Engineer: The target is a pesticidal crystal protein domain-containing protein from Bacillus cereus.

Target sequence: MSNNKYNMTYVGDTSSFLYGFIWTHAESNPTNTISFTNDKNQKIITQISAVKAYELKGGLVVEGAGHTGGNLVQFNTPTDSLTMSCQIAQGRYKIRMRYASDIEQESYLNISIETSNSSHIGRITIKNTTHVIDAPHNKYKHFQYGSVTLQNGDINLLNNEPNVTISIENNQNIPSYSKTLIDKIEFIPQ

Starting minibinder: MTKDEILFEVLDQLPNIEKQYEFLDLMVYMLKEQGIDPDEVMRMSNEEFEKFLKEVSEEFKAMQ

Backbone model:
Amino acid sequence: MSNNKYNMTYVGDTSSFLYGFIWTHAESNPTNTISFTNDKNQKIITQISAVKAYELKGGLVVEGAGHTGGNLVQFNTPTDSLTMSCQIAQGRYKIRMRYASDIEQESYLNISIETSNSSHIGRITIKNTTHVIDAPHNKYKHFQYGSVTLQNGDINLLNNEPNVTISIENNQNIPSYSKTLIDKIEFIPQ
Amino acid sequence: MTKDEILFEVLDQLPNIEKQYEFLDLMVYMLKEQGIDPDEVMRMSNEEFEKFLKEVSEEFKAMQ
């Protein structure tokens, strides 16, 4: 009889990258960090699911077939926002967001990133990715990556950061009838 | 050969880390669509796992 996969405690081979990667994508554990170091000691992407936000203002957690490691956060009201935190290792990063949206015209979301000694402000480019946005009809292929453009360029972390705060805010120019589904943010080492 | 080694061989064919993680995300999504949990993946034979990764690879290419 299978255990509840969200709360499964497992004694299997914890040295396996395959097993660890699948386990960390468990949908029901919003506090798990999705990042995982493989045995090759290669660069890793730190993945932070939007549903792991410790604060949602106006946004909704929704189900959808298009997520990659949990439910989705829906924005549709101009004042909607989410805030999350994570550990990020020393290094230089570009950032992208996996999302779907039914907006009619290209726009952006606002993003801010606070580290121990720096503040970064920028925009996430979003565009129409589908006209079929509502669960259960959204699909994996309806999601795309939006590039994050920070005012001061890539984030360069001089030290391991135990608590980076990431805030994503809707744009007041996006009509309230338009929806954006946010899956995750990725810090991509350069 | 371990399943990790099988997976890494597939990932090594991808051009960069972004594509490797996009592939991994798709793999997890497809496992979830099939109702396959981590324990079931590890119980697959290597032949079954290779066949599954071919399905992931085909879907991944279609999305490019």

Analyst: All structures and binding effects here are inferred by computation, not observed.

Engineer: The first round swaps E to Y at position 22. The binder's glutamate forms a salt bridge with target R96 and touches Y145. What happens?

Analyst: It is predicted to bind more weakly, so the start remains the reference. Tyrosine touches both residues and hydrogen-bonds to R96, but probably cannot replace the charge pairing.

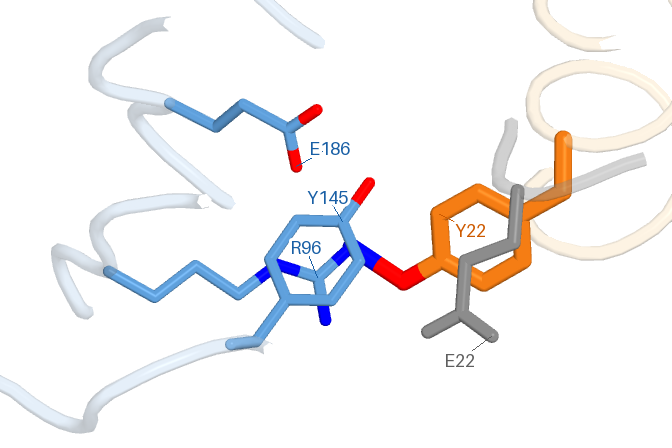
E to Y at position 22 near target R96, Y145 and E186, with the old side chain gray, the new one orange and target residues blue. Dashes in these pictures mark polar contacts in a single prediction; only those that persist from model to model count as bonds in the text.

Engineer: What about E to A at position 18, which touches target R96 and I188 and hydrogen-bonds to R96 through its backbone?

Analyst: It scores level with the reference, which stays. Alanine keeps only the I188 contact, suggesting this glutamate contributes little.

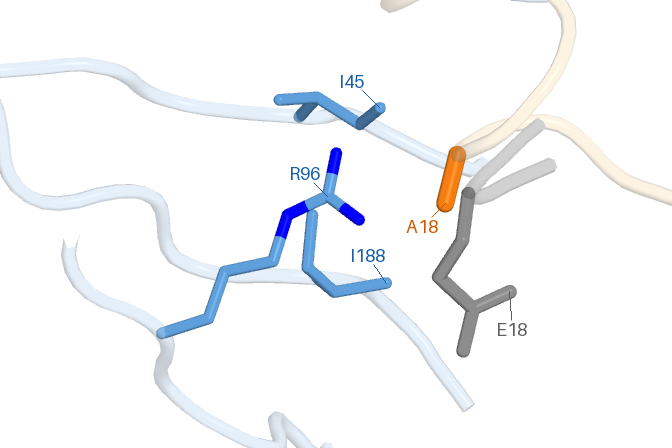
E to A at position 18, with target I45, R96 and I188.

Engineer: And K to R at position 32, where lysine rests against target H67?

Analyst: That is predicted to bind more tightly and becomes the reference. Arginine keeps the contact and adds a hydrogen bond to the H67 backbone, which its longer reach and extra donors probably allow.

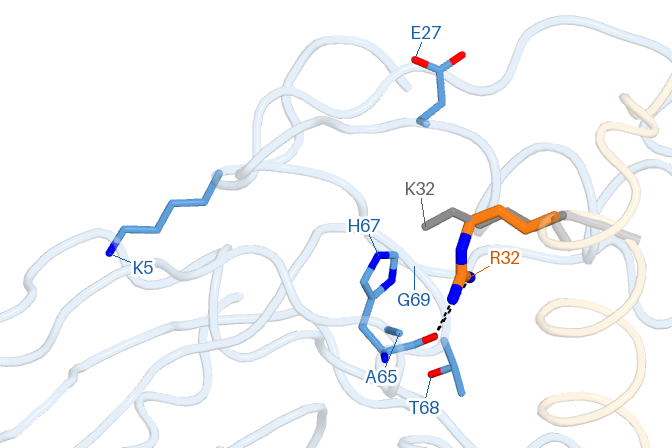
K to R at position 32, with target H67 and its surroundings.

Engineer: The binder's L31 touches target I22. How does L to I at position 31 fare?

Analyst: Predicted binding is essentially unchanged, so leucine stays. Isoleucine also meets I22, and its similar size and hydrophobicity seem sufficient.

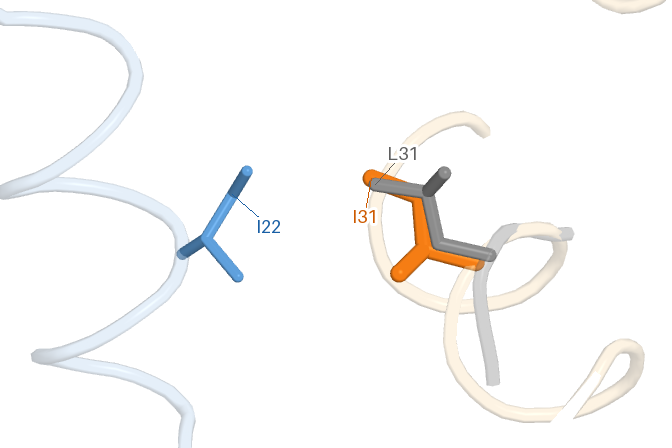
L to I at position 31, beside target I22.

Engineer: Next is Y to I at position 21, where tyrosine lies against target F21, I45 and Q47.

Analyst: It scores below the reference. Isoleucine keeps those neighbours and adds target F36, but binder E18 and D25 lose hydrogen bonds. The larger ring may seat this helix better.

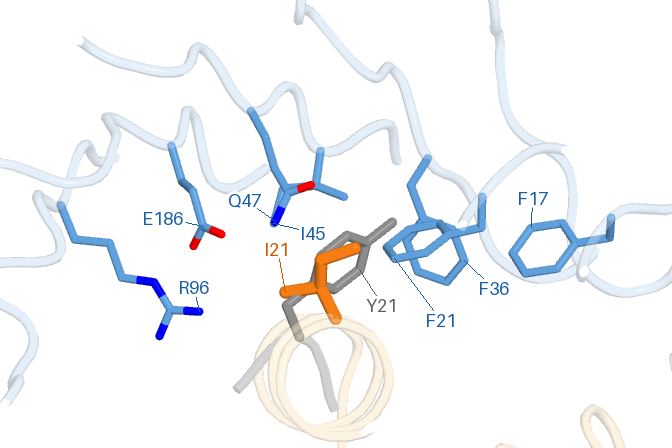
Y to I at position 21, with target F21, F36, I45 and Q47.

Engineer: What of E to D at position 18, shortening the side chain beside target R96 and I188?

Analyst: The expected result is a weaker binder. Aspartate keeps only I188, just as the tolerated alanine does, so the contacts don't explain the drop. Its poorer fit in helices might.

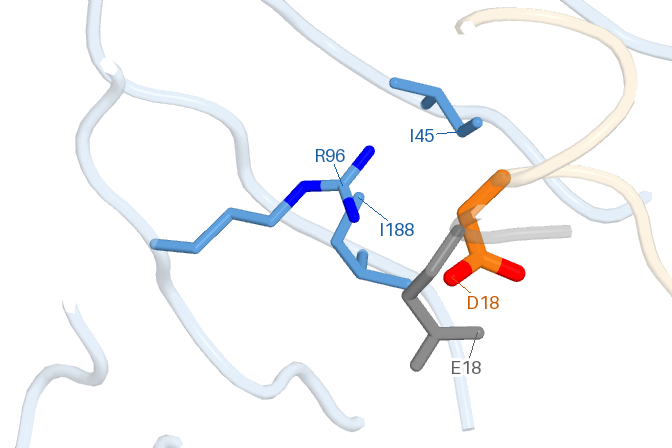
E to D at position 18, with target I45, R96 and I188.

Engineer: In the binder's third helix, proline touches target Y19, I22 and W23. What does P to A at position 38 do?

Analyst: It scores above the reference and replaces it, carrying R32 along. Alanine touches the same three residues, so the contacts offer no explanation. Perhaps the backbone settles more easily without proline's ring.

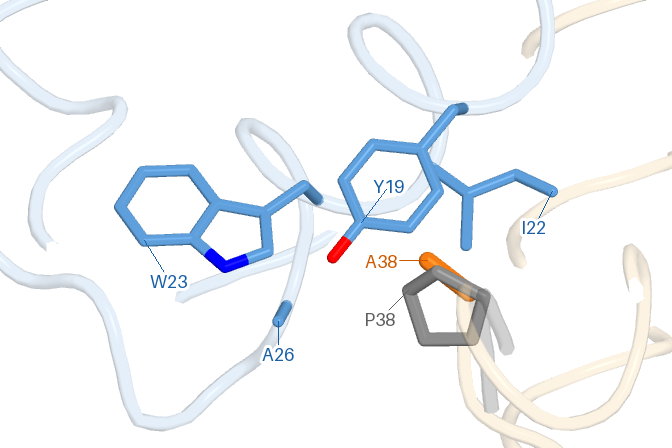
P to A at position 38, with target Y19, I22 and W23.

Engineer: Now Y to K at position 21. Tyrosine contacts target F21, I44, I45 and Q47, and hydrogen-bonds to the I45 backbone.

Analyst: This is predicted to bind far more weakly, in a different pose. Lysine instead meets target Y6 and forms a salt bridge with E63. The original, largely hydrophobic site probably disfavors a charge.

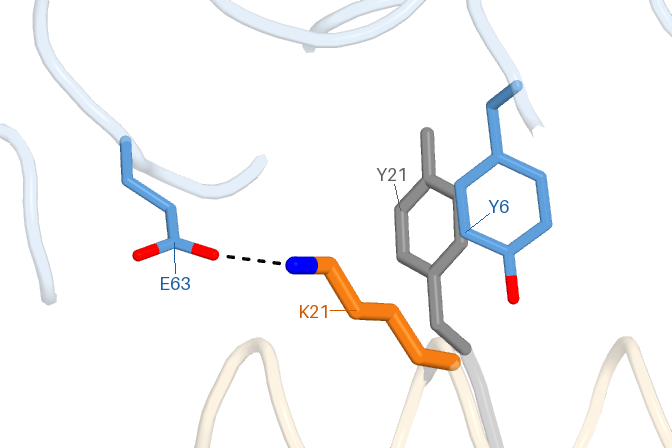
Y to K at position 21, with the old binder laid onto the new pose near target Y6 and E63.

Engineer: How about L to F at position 24, which sits against target F17 and F21?

Analyst: It is expected to be a weaker binder. Phenylalanine keeps F21 and trades F17 for F36, while binder L7, I17 and Y21 lose contacts. The ring may be too bulky.

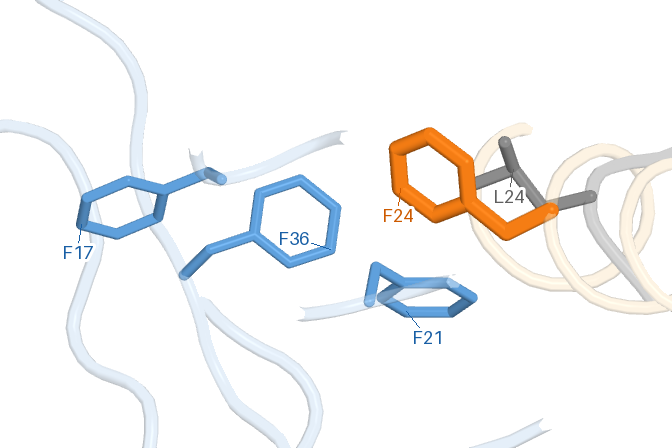
L to F at position 24, with target F17, F21 and F36.

Engineer: Take D to L at position 4. Aspartate hydrogen-bonds to target S16 and the backbone of F17 and L18.

Analyst: The swap scores below the reference. Leucine touches only F17, and its side chain cannot accept hydrogen bonds. Aspartate likely caps the start of the target's helix, where backbone amides need partners.

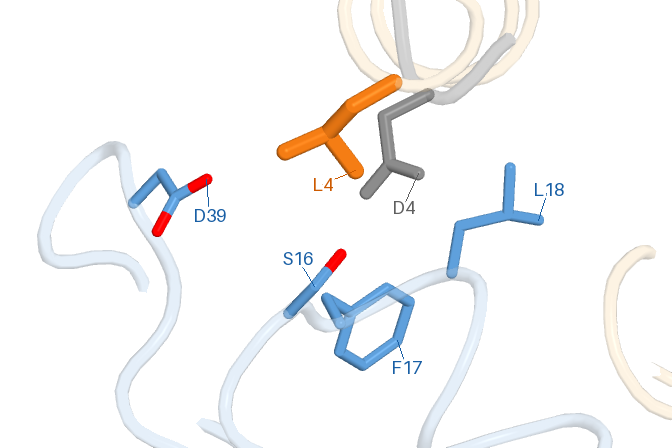
D to L at position 4, with target S16, F17 and L18.

Engineer: And L to F at position 31, the leucine beside target I22?

Analyst: Binding is predicted to weaken. Phenylalanine still touches I22, so the contacts give no reason, though a broad ring may fit less comfortably than leucine or isoleucine.

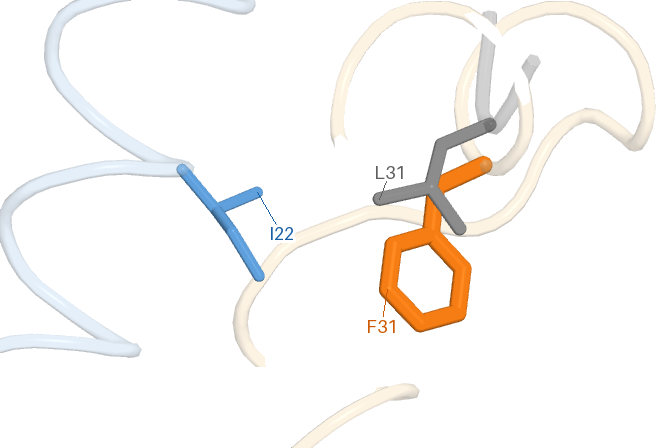
L to F at position 31, beside target I22.

Engineer: What follows from A to T at position 38, where alanine meets target Y19, I22 and W23?

Analyst: It scores below the reference. Threonine loses W23, and binder D39 loses its hydrogen bond to target Y19. A branched, polar side chain may sit awkwardly on this hydrophobic patch.

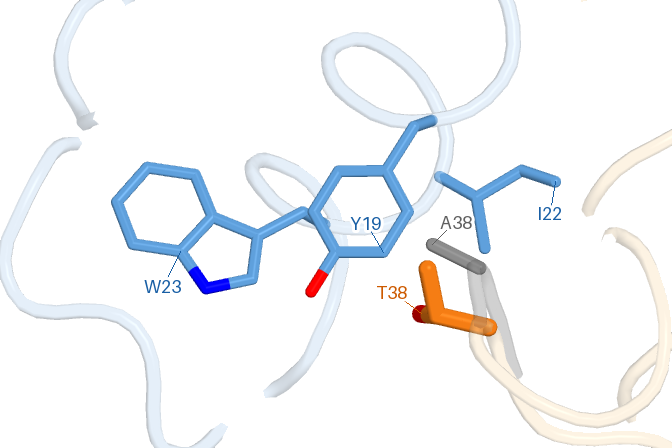
A to T at position 38, with target Y19, I22 and W23.

Engineer: Consider L to T at position 24, the leucine contacting target F17 and F21.

Analyst: A much weaker binder is expected. Threonine reaches only F21, and binder L7 and Y21 also lose hydrophobic contacts. It is probably too small and polar to fill this space.

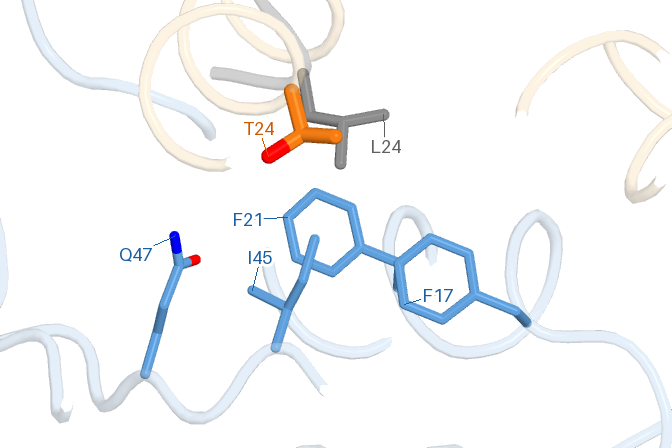
L to T at position 24, with target F17, F21, I45 and Q47.

Engineer: Does L to N at position 31, again facing target I22, matter?

Analyst: It is predicted to bind more weakly. Asparagine only grazes I22, and binder D25 loses hydrogen bonds to target Q47 and Y145. A polar amide seems a poor partner for I22.

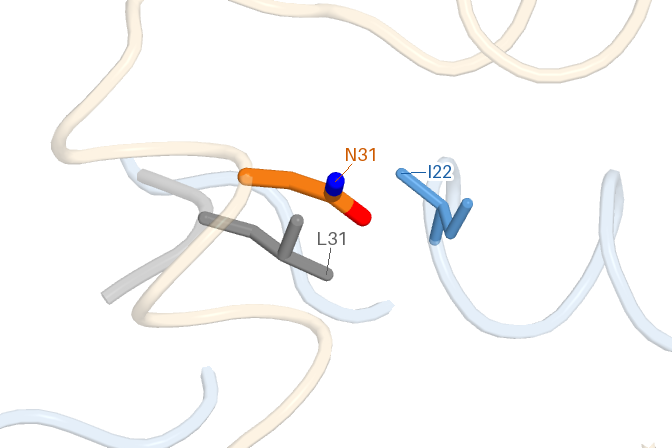
L to N at position 31, beside target I22.

Engineer: Then there is R to E at position 32. Arginine hydrogen-bonds to target H67 and the backbone of A65 and H67.

Analyst: This one scores below the reference. Glutamate loses those bonds and touches target A26 instead. The loop's carbonyls likely need a donor, which a carboxylate lacks.

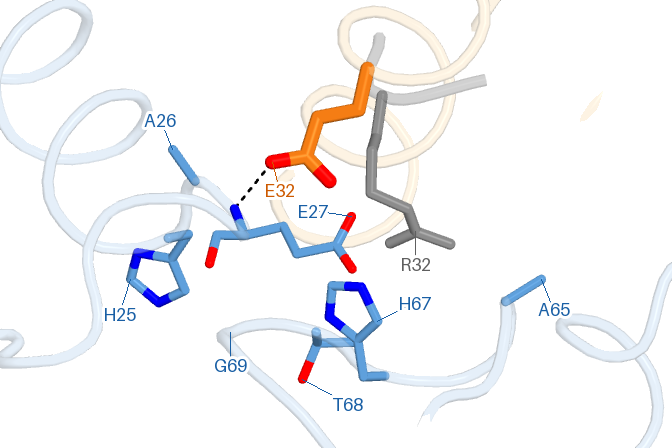
R to E at position 32, with target A26, A65 and H67.

Engineer: What about M to L at position 63, which leans on target Y140?

Analyst: It scores about the same, so methionine stays. Leucine keeps Y140 and adds K141, while binder L26 loses its backbone hydrogen bond to Y140. Either hydrophobic residue appears adequate.

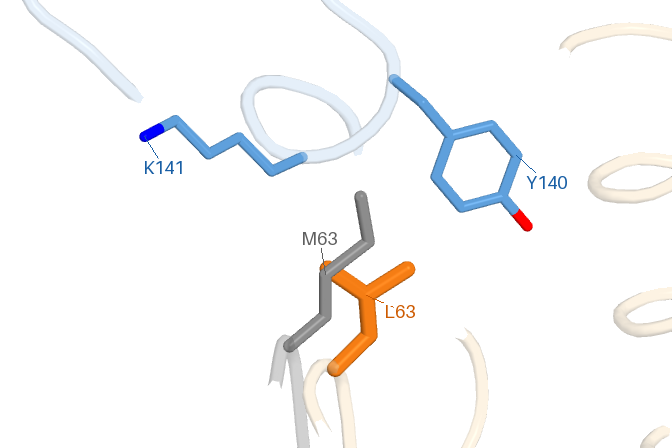
M to L at position 63, with target Y140 and K141.

Engineer: And E to D at position 22, where glutamate pairs with target R96 and lies against it and Y145?

Analyst: Weaker binding is predicted. Aspartate keeps the salt bridge and hydrogen-bonds to Y145, but no longer nestles against either residue. Length apparently matters alongside charge.

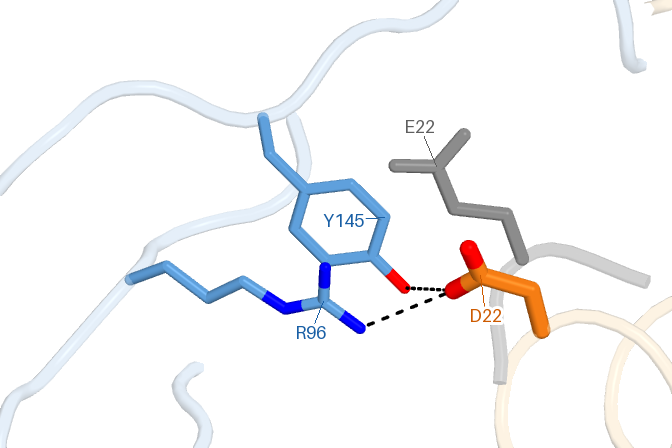
E to D at position 22, with target R96 and Y145.

Engineer: How does E to V at position 22 fare, replacing that same partner of target R96 and Y145?

Analyst: It scores far below the reference. Valine holds no lasting target contact, and binder I17 and E18 lose contacts too. It probably lacks both the charge and the reach needed.

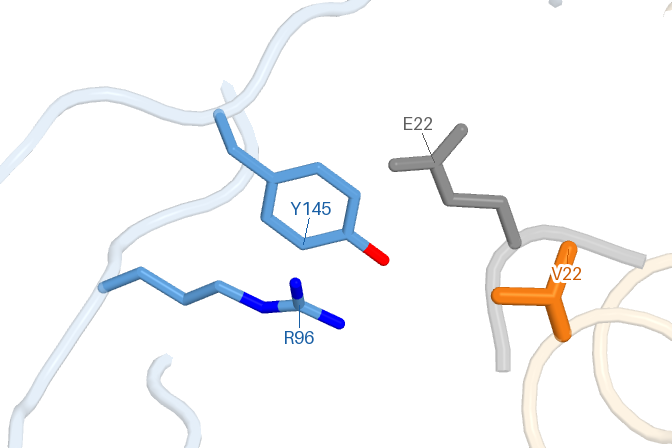
E to V at position 22, with target R96 and Y145.

Engineer: Which design comes out best?

Analyst: The one combining K to R at position 32 with P to A at position 38. It is predicted to bind far more tightly than the start, with a confidently modelled interface.

Its sequence is: MTKDEILFEVLDQLPNIEKQYEFLDLMVYMLREQGIDADEVMRMSNEEFEKFLKEVSEEFKAMQ

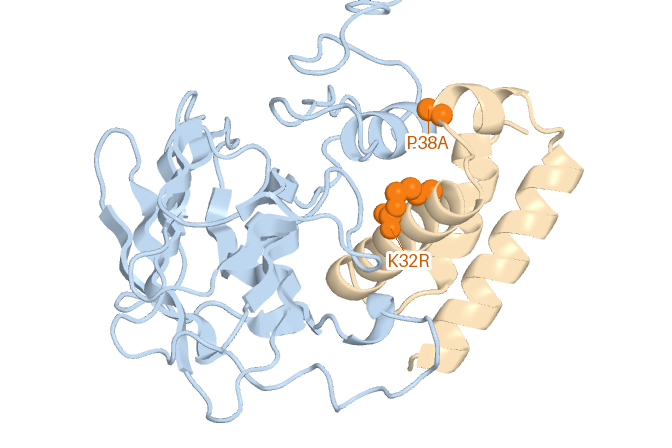
The whole final complex, with the target pale blue, the binder pale orange and side chains that differ from the start as orange spheres.

Engineer: What does this target want from a binder?

Analyst: The predictions favor a hydrophobic centre, with binder Y21 against target F21 and I45, and binder L24 against target F17 and F21. Further along, they favor leucine or isoleucine at position 31 for target I22, and alanine at 38 for target Y19, I22 and W23.

Around these, they favor specific polar partners: aspartate at 4 for the start of the target's helix, glutamate at 22 for target R96, and arginine at 32 for the target's H67 loop. Position 18 tolerates alanine, and 63 tolerates leucine.

They disfavor lysine or isoleucine at 21, polar residues or phenylalanine at 24 and 31, and proline or threonine at 38. They also argue against leucine at 4, aspartate at 18, an acid at 32, and shortening or neutralizing the glutamate at 22.